The target is the vitamin B12 dependent methionine synthase of Anaerostipes sp. 992a, or possibly one domain of it.

Target sequence: MKLKRLYLRLTSDEIVHAANRYHFGDQMIFFQKVYERVVKCINPVLYYEYDYPEKNQVTAIISLGNGPDQMMENCQERENFLEAYAVECLGLELLSCSYEQFKELIHRERRQFMNAMQFWDADELAIMLPLLQKRWDEVPVSMNEAYALLPSKSVIFYGILEEFSRCTQHLCSHCRHKNCVFRTTTGDNYDI

Starting minibinder: MKTKEEILKEHGITEEQFQRFVKNAKRSGFGENIPDETYEEQMALWYVKAKKFSDHYKKFHKPV

The two are predicted to dock like this:
């Protein structure tokens, strides 16, 4: 398996688009302040392995680290529910940013295109995460009793690799907002 | 639009809880540009959404 440390930042336009997507568009001062704190606490990592030669696919884990979880706990203890919600939304946007960086990395290393992502559900986590922990030197995530990943801003997925670039619903639906969001088996769906 | 009182009653939110939420929101700069005419109603709706998220998060995202 390969390990990469990521540098994840949103441009001013991306922050505005994210705020509008999550209905914080009229609250830009608030949203920007939360963003600045979130990026100071993340430690984004990418762990991946090409499932070569059997499949044109890659097994990947992306995690933002424990920082967002610590922010969430502090917010909930202080009843800062708006900030907690904004942290969640910004975490999803930063994960989306990481997918674009991973697409570029795959193209650079393999001259292939990751055109789809298949996120692991709870059943896959229960069966496959222990097997991955035996195969990989280290795994940056664990699973709680509710089959949710820890840290909470983490994903495990299969990337589907092809020889030609195309816009797929898995990646392009994120760009169309509304229901695009990187829905996981953890149930983090926030339609506001 | 439902009134603030209707929204709080429907979701079991006390006036004291709502006023703490508004105080915290103002401290963090949230809602400065919400019109006075609809301020309380909009903030009540925000409280419902934000609290629902926090309850869901606590249920599913605790450390092992």
């Amino acid at each position: 398996m390969k390990l990469k440390r990521l540098y994840l930042r949103l441009t001013s336009d991306e922050i505005v688009h994210a705020a509008n997507r999550y209905h914080f568009g009229d609250q830009m001062i608030f949203f920007q302040k939360v963003y600045e704190r979130v990026v100071k606490c993340i430690n984004p990592v990418l762990y991946y392995e090409y499932d070569y030669p059997e499949k044109n696919q890659v097994t990947a884990i992306i995690s933002l680290g424990n920082g967002p979880d610590q922010m969430m706990e502090n917010c909930q203890e202080r009843e800062n529910f708006l900030e907690a919600y904004a942290v969640e939304c910004l975490g999803l946007e930063l994960l989306s940013c990481s997918y674009e960086q991973f697409k570029e990395l795959i193209h650079r290393e393999r001259r292939q295109f990751m055109n789809a992502m298949q996120f692991w559900d709870a059943d896959e986590l229960a069966i496959m995460l222990p097997l991955l922990q035996k195969r990989w030197d280290e795994v940056p995530v664990s699973m709680n009793e509710a089959y949710a990943l820890l840290p909470s801003k983490s994903v495990i997925f299969y990337g589907i690799l092809e020889e030609f670039s195309r816009c797929t619903q898995h990646l392009c639906s994120h760009c169309r907002h509304k229901n695009c969001v990187f829905r996981t088996t953890t149930g983090d769906n926030y339609d506001i | 639009m439902k009134t603030k009182e209707e929204i709080l009653k429907e979701h079991g939110i006390t006036e004291e809880q709502f006023q703490r939420f508004v105080k915290n929101a103002k401290r963090s700069g949230f809602g400065e540009n919400i019109p006075d005419e609809t301020y309380e109603e909009q903030m009540a709706l925000w409280y419902v959404k934000a609290k629902k998220f926090s309850d869901h998060y606590k249920k599913f995202h605790k450390p092992v």

Every structure and every verdict on binding here came from computation, not from experiment.

The first candidate changed the binder's Arg20 to His and Phe60 to Leu. Arg20 had formed a salt bridge with the target's Glu79, and Phe60 a backbone hydrogen bond to its Asn144. The variant looked like neither a better nor a worse predicted binder than the incumbent, the best design so far, which stayed in place. His20 only grazed the target's Arg78 and Glu79, while Leu60 kept the hydrogen bond, which needs no particular side chain. The salt bridge seemed dispensable in this pairing.

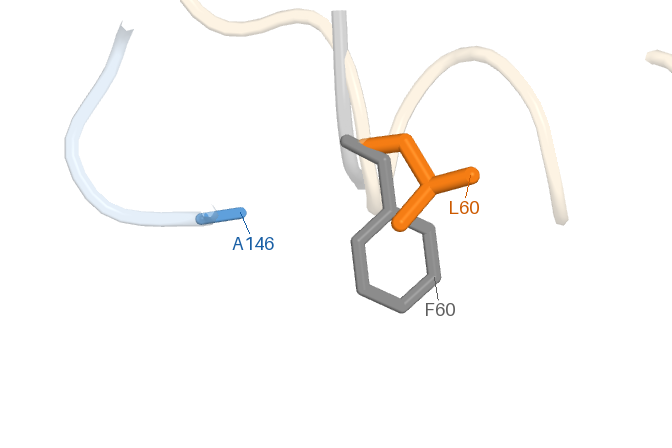
Phe60 to Leu near the target's Ala146, with the old side chain gray, the new one orange and target residues blue. Dashes in these pictures mark polar contacts in a single prediction; the text goes by what most predictions agree on, which may be fewer bonds.

Next came Phe53 to Trp, in the binder's third helix, where the old ring lay against the target's Met72, Ala84, Tyr85 and Glu88. Predicted binding was essentially unaffected, and Phe53 stayed. Tryptophan met the same residues, suggesting room for a larger ring but no reward for it.

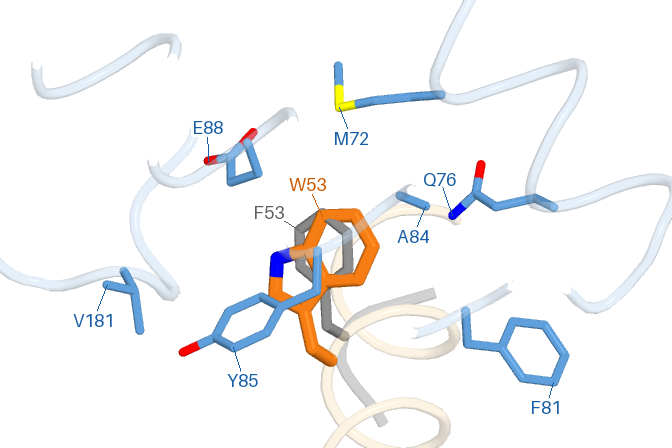
Phe53 to Trp among the target's Met72, Ala84, Tyr85 and Glu88.

Phe21 to Ile was paired with Asn33 to Gln. Phe21, in the second helix, had packed against the target's Phe81 and Leu82, while Asn33, in a loop, hydrogen bonded to the target's Gln27 and Asp26 backbone. With these mutations the modelled complex weakened, and both were dropped. Ile21 reached the target's Glu79 and Phe81 but not Leu82, and the longer Gln33 lost the hydrogen bonds. Either loss could have been responsible.

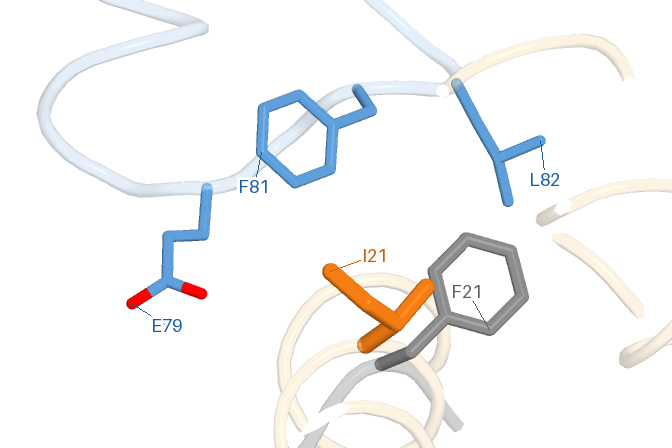
Phe21 to Ile beside the target's Glu79, Phe81 and Leu82.

Another candidate combined Ala50 to Phe with Tyr57 to His, both in the third helix. Ala50 had nestled against the target's Phe81 and Leu82, and Tyr57 against its Met72. Predicted binding showed a large loss relative to the incumbent. No reliable bound arrangement emerged. A ring may not have fitted where a methyl group sat, though histidine could have contributed.

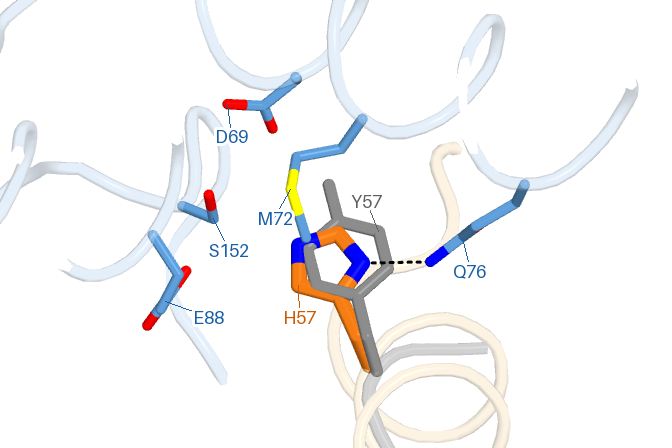
Tyr57 to His near the target's Asp69, Met72 and Gln76.

Ala50 to Leu was then tried with Ile34 to Lys, at a loop position that only brushed the target's Gln27. Compared with the incumbent, the pair was predicted to reduce affinity sharply. Again the binder could not be placed with confidence. Leucine is hydrophobic like alanine, so size was a plausible culprit, although the lysine was not tested alone.

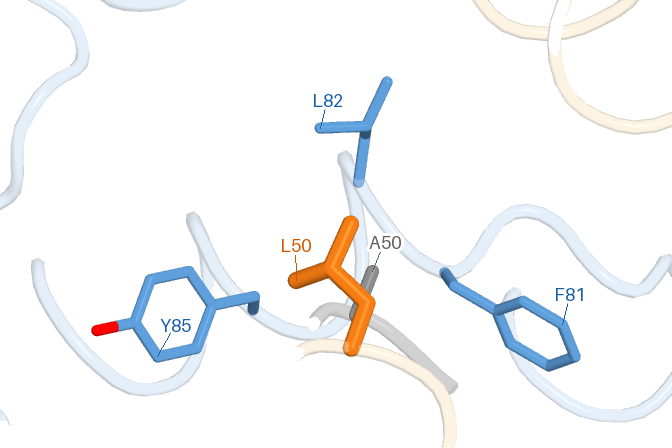
Ala50 to Leu beside the target's Phe81, Leu82 and Tyr85.

Ala50 to Gln followed, alongside Glu32 to Ser, whose original side chain barely reached the target's Gln27 and Ile29. Of the two designs, the incumbent was by far the better predicted binder, and the variant had no trustworthy placement. Aromatic, aliphatic and polar replacements for Ala50 had now fared alike with different partner mutations, suggesting that the target's Phe81 and Leu82 left little room there.

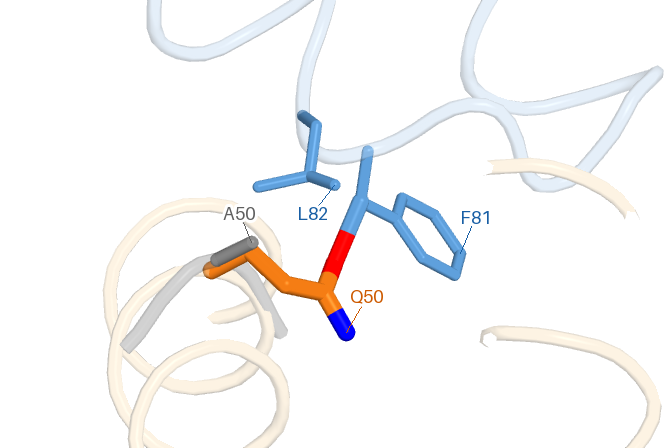
Ala50 to Gln beside the target's Phe81 and Leu82.

The next candidate carried Phe30 to Asp and Tyr57 to Pro. The binder's Phe30 had reached from its loop to the target's Phe24, Gln27, Phe30 and Leu82, while Tyr57 rested on the target's Met72. The variant looked like a much worse predicted binder than the incumbent, with no dependable model of the complex. Either mutation might have sufficed, since burying a charge among hydrophobic groups is costly and proline disrupts helices.

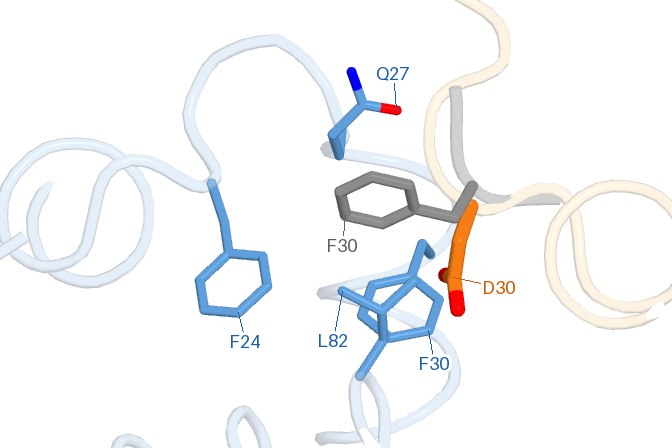
Phe30 to Asp, overlaid on the earlier design's pose, among the target's Phe24, Gln27, Phe30 and Leu82.

The binder's Phe30 to Trp, on its own, enlarged the ring in that same largely hydrophobic patch. Predicted binding suffered, and phenylalanine stayed. Trp30 kept the same neighbours, but the binder's Trp46 lost the target's Phe24, and its Ala50 lost the target's Leu82. The bulkier ring probably pushed nearby surfaces apart.

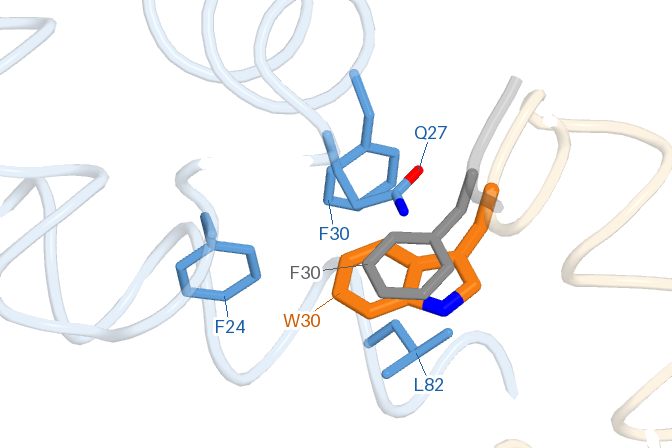
Phe30 to Trp among the target's Phe24, Gln27, Phe30 and Leu82.

Asn24 to Tyr altered a second-helix residue that lightly touched the target's loop-side residues Arg78, Glu79 and Asn80. Owing to this mutation the modelled complex weakened, so it was discarded. Tyr24 did pack against the target's Asn80, and the contacts did not explain the loss. This polar stretch may simply have suited a small amide better.

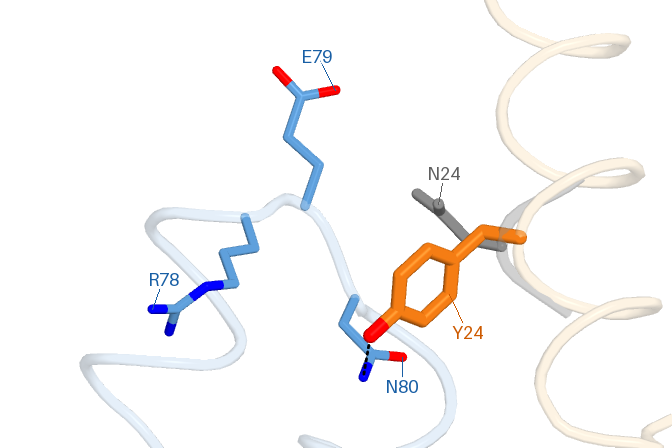
Asn24 to Tyr beside the target's Arg78, Glu79 and Asn80.

Gly31 to Arg added a side chain to a loop residue whose backbone hydrogen bonded to the target's Gln27. The computed result was parity with the incumbent, which was retained. The bond survived, and the binder's Glu32 gained a backbone hydrogen bond to the target's Gln27 and packing against its Ile29. Extra contacts evidently did not guarantee a predicted gain.

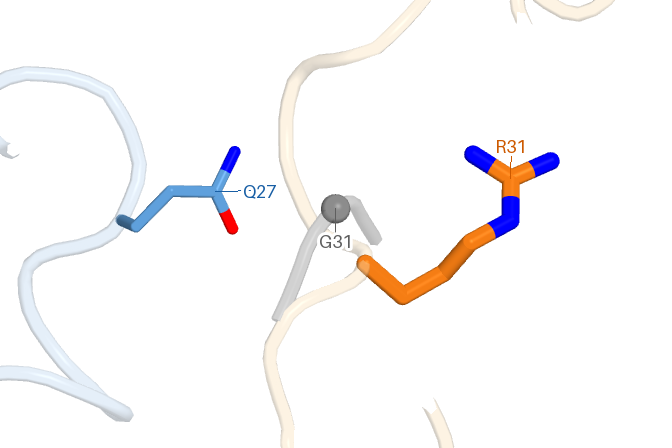
Gly31 to Arg beside the target's Gln27.

Phe30 to Trp returned to the hydrophobic patch, now with Val64 to Ile at the binder's tip, which had no lasting target contact. Together they were predicted to reduce affinity, and neither was kept. Ile64 found the target's Leu150, and Trp30 touched the same residues as before. Since tryptophan alone had also lost ground, it was the likelier cause.

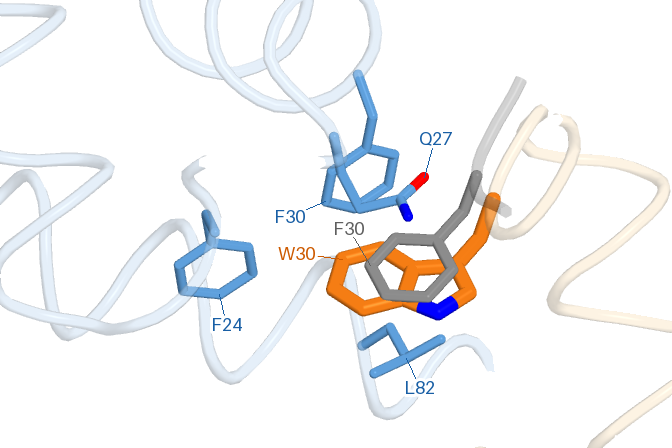
Phe30 to Trp, from the double mutant, with the target's Phe24, Gln27, Phe30 and Leu82.

Tyr57 to Trp changed a third-helix ring that had packed only against the target's Met72. Of the two designs, the variant was the better predicted binder, and it became the incumbent. Trp57 kept that contact and spread onto the target's Asp69, Glu73 and Gln76. The broader ring probably covered more of this helix face, an effect attributable here to a single mutation.

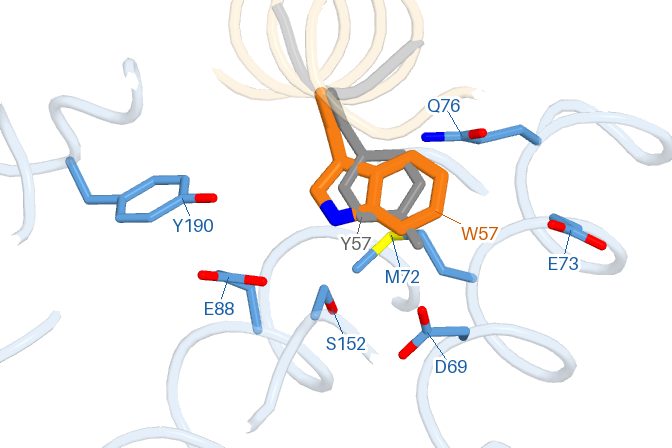
Tyr57 to Trp against the target's Asp69, Met72, Glu73 and Gln76.

On that background, Trp46 to Ile was combined with Phe53 to Leu. Trp46 had packed against the target's His23, Phe24, Leu82 and Tyr85, and Phe53 against its Met72, Ala84, Tyr85, Glu88 and Tyr190. The variant looked like a far worse predicted binder than the incumbent, and no convincing complex formed. Shrinking both rings probably hollowed out the interface, though their shares could not be separated.

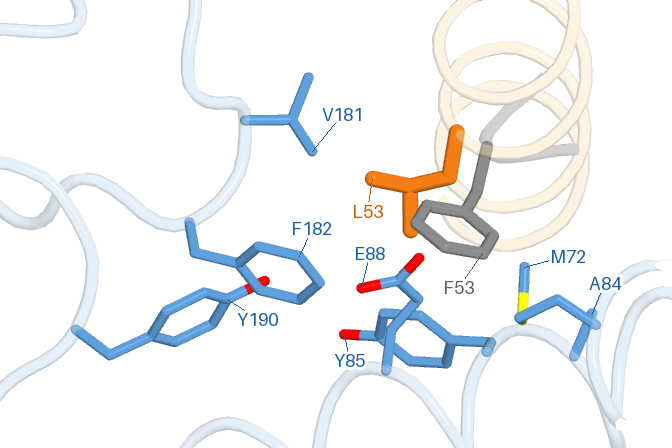
Phe53 to Leu among the target's Met72, Ala84, Tyr85, Glu88 and Tyr190.

Ser28 to Asp came with His56 to Ala. Ser28, in the second helix, had touched the target's Phe30, while His56, in the third, only skimmed its Asp188. Predicted binding improved, and both mutations were carried forward. Asp28 kept its contact and hydrogen bonded to the target's Asn80, despite the like-charged Glu83 nearby. Ala56 made no steady contact. Elsewhere, the binder's Phe53 reached the target's Phe182 and Phe60 its Ala146, while Trp57 traded packing on its Glu73 for a hydrogen bond to its Glu88. The new polar bond, a resettled third helix or both may have helped.

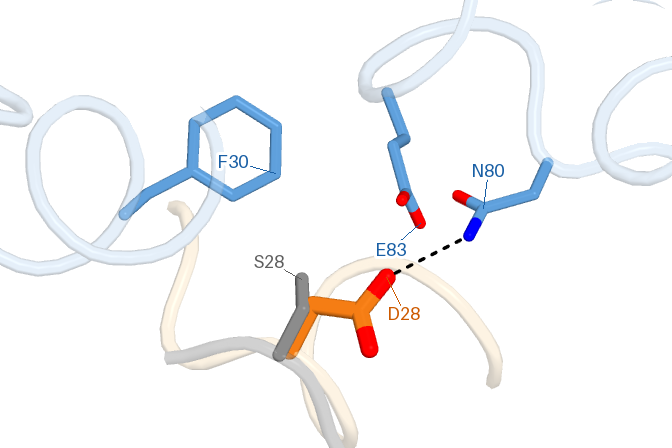
Ser28 to Asp near the target's Phe30, Asn80 and Glu83.

Glu40 to Tyr and His61 to Tyr came next, at opposite ends of the third helix. Glu40 had no steady target contact, and His61 lay against the target's Ser152. With this pair the modelled complex strengthened, giving a new incumbent. Tyr40 stayed clear of the target, whereas Tyr61 covered its Ala148, Ser152 and Val181. The binder's Arg20, Asn24 and Asp28 gained packing, although hydrogen bonds from Asp28 to the target's Asn80 and from Lys62 to its Asn144 disappeared. The wider reach of Tyr61 was a plausible explanation, but it was never isolated.

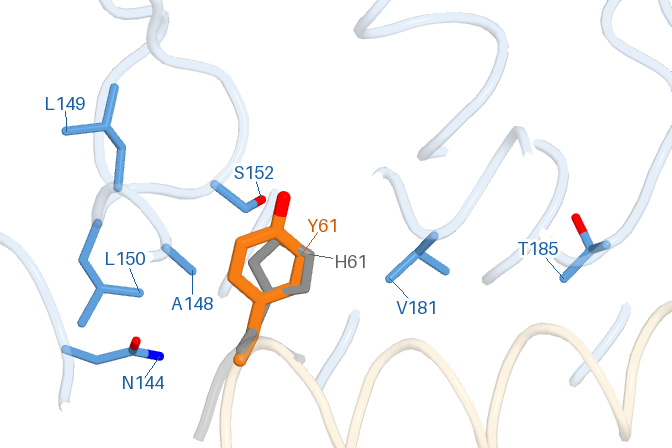
His61 to Tyr beside the target's Ala148, Ser152 and Val181.

Ser54 to Lys and Val64 to Arg added positive charges. Ser54 had sat against the target's Phe81, and Val64 now grazed its Glu145. Predicted binding showed a large loss relative to the incumbent, which remained. Both new residues kept those contacts, and the binder's Arg27 gained a hydrogen bond to the target's Asn80, but Arg20, Asn24 and Asp28 lost their recently gained packing. A long lysine crowded against the target's Phe81 may have shifted the binder, though the arginine could not be excluded.

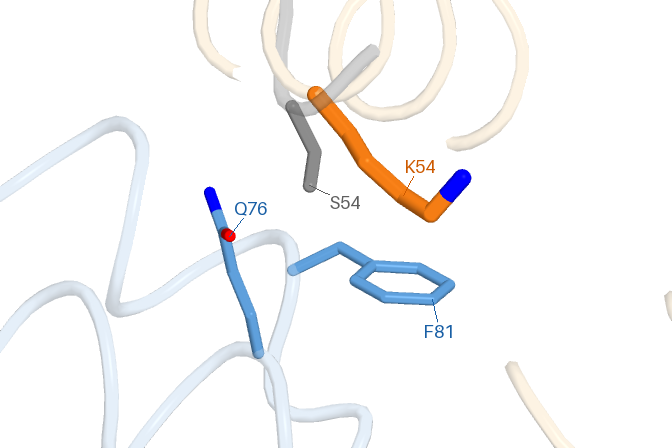
Ser54 to Lys beside the target's Gln76 and Phe81.

Asp28 to Ser was tested with Ala56 to Phe. Asp28 by then packed against the target's Phe30 and Lys33 and formed a salt bridge with its Arg37, still near its Glu83; Ala56 barely met the target's Val181. The pair was predicted to preserve affinity, so the incumbent stood. Ser28 retained only the target's Phe30, and Phe56 made no steady contact. The binder's Trp57 regained the target's Asp69 and Glu73, while Lys62 exchanged a salt bridge with that glutamate for a backbone bond to the target's Asn144. Such shifts may have compensated, leaving the value of Asp28 uncertain.

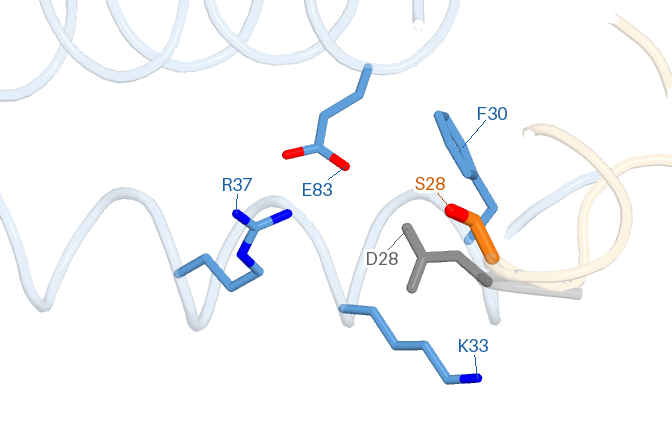
Asp28 to Ser near the target's Phe30, Lys33, Arg37 and Glu83.

The best design therefore carried Ser28 to Asp, Glu40 to Tyr, His56 to Ala, Tyr57 to Trp and His61 to Tyr. It was predicted to bind far better than the start, with a confidently modelled interface.

Final sequence: MKTKEEILKEHGITEEQFQRFVKNAKRDGFGENIPDETYYEQMALWYVKAKKFSDAWKKFYKPV

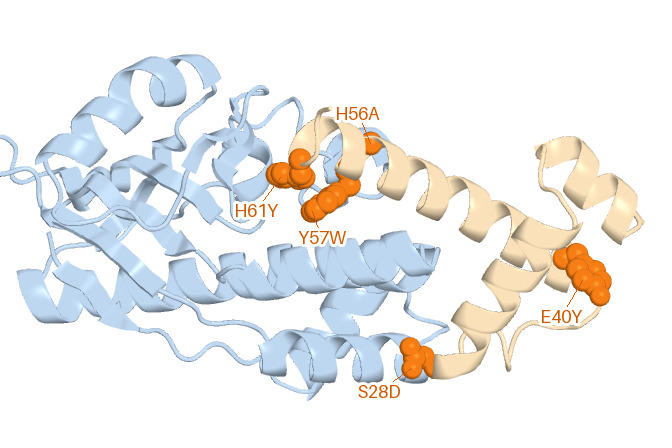
The whole final complex, with the target pale blue, the binder pale orange and side chains that differ from the start as orange spheres.

For this target, the predictions favored an aromatic core fitted around Phe24, Met72, Phe81, Leu82 and Tyr85. On the binder, that meant Phe21, Phe30, Trp46 and either Phe or Trp at 53, with small residues at 50 and probably 54 facing the target's Phe81. Larger rings were favored farther along the third helix: Trp57 over the target's Met72 and Gln76 and, less certainly, Tyr61 over its Ala148, Ser152 and Val181.

At the rim, the favored design kept the binder's Asn24 and Asn33, which hydrogen bonded to the target's backbone, while the salt bridges of Arg20 and Asp28 appeared negotiable. The predictions argued against tryptophan at binder position 30 and tyrosine at 24. From paired mutations only, they also argued against enlarging Ala50, placing charge at 30 or 54, putting proline at 57, and shrinking Trp46 and Phe53 together.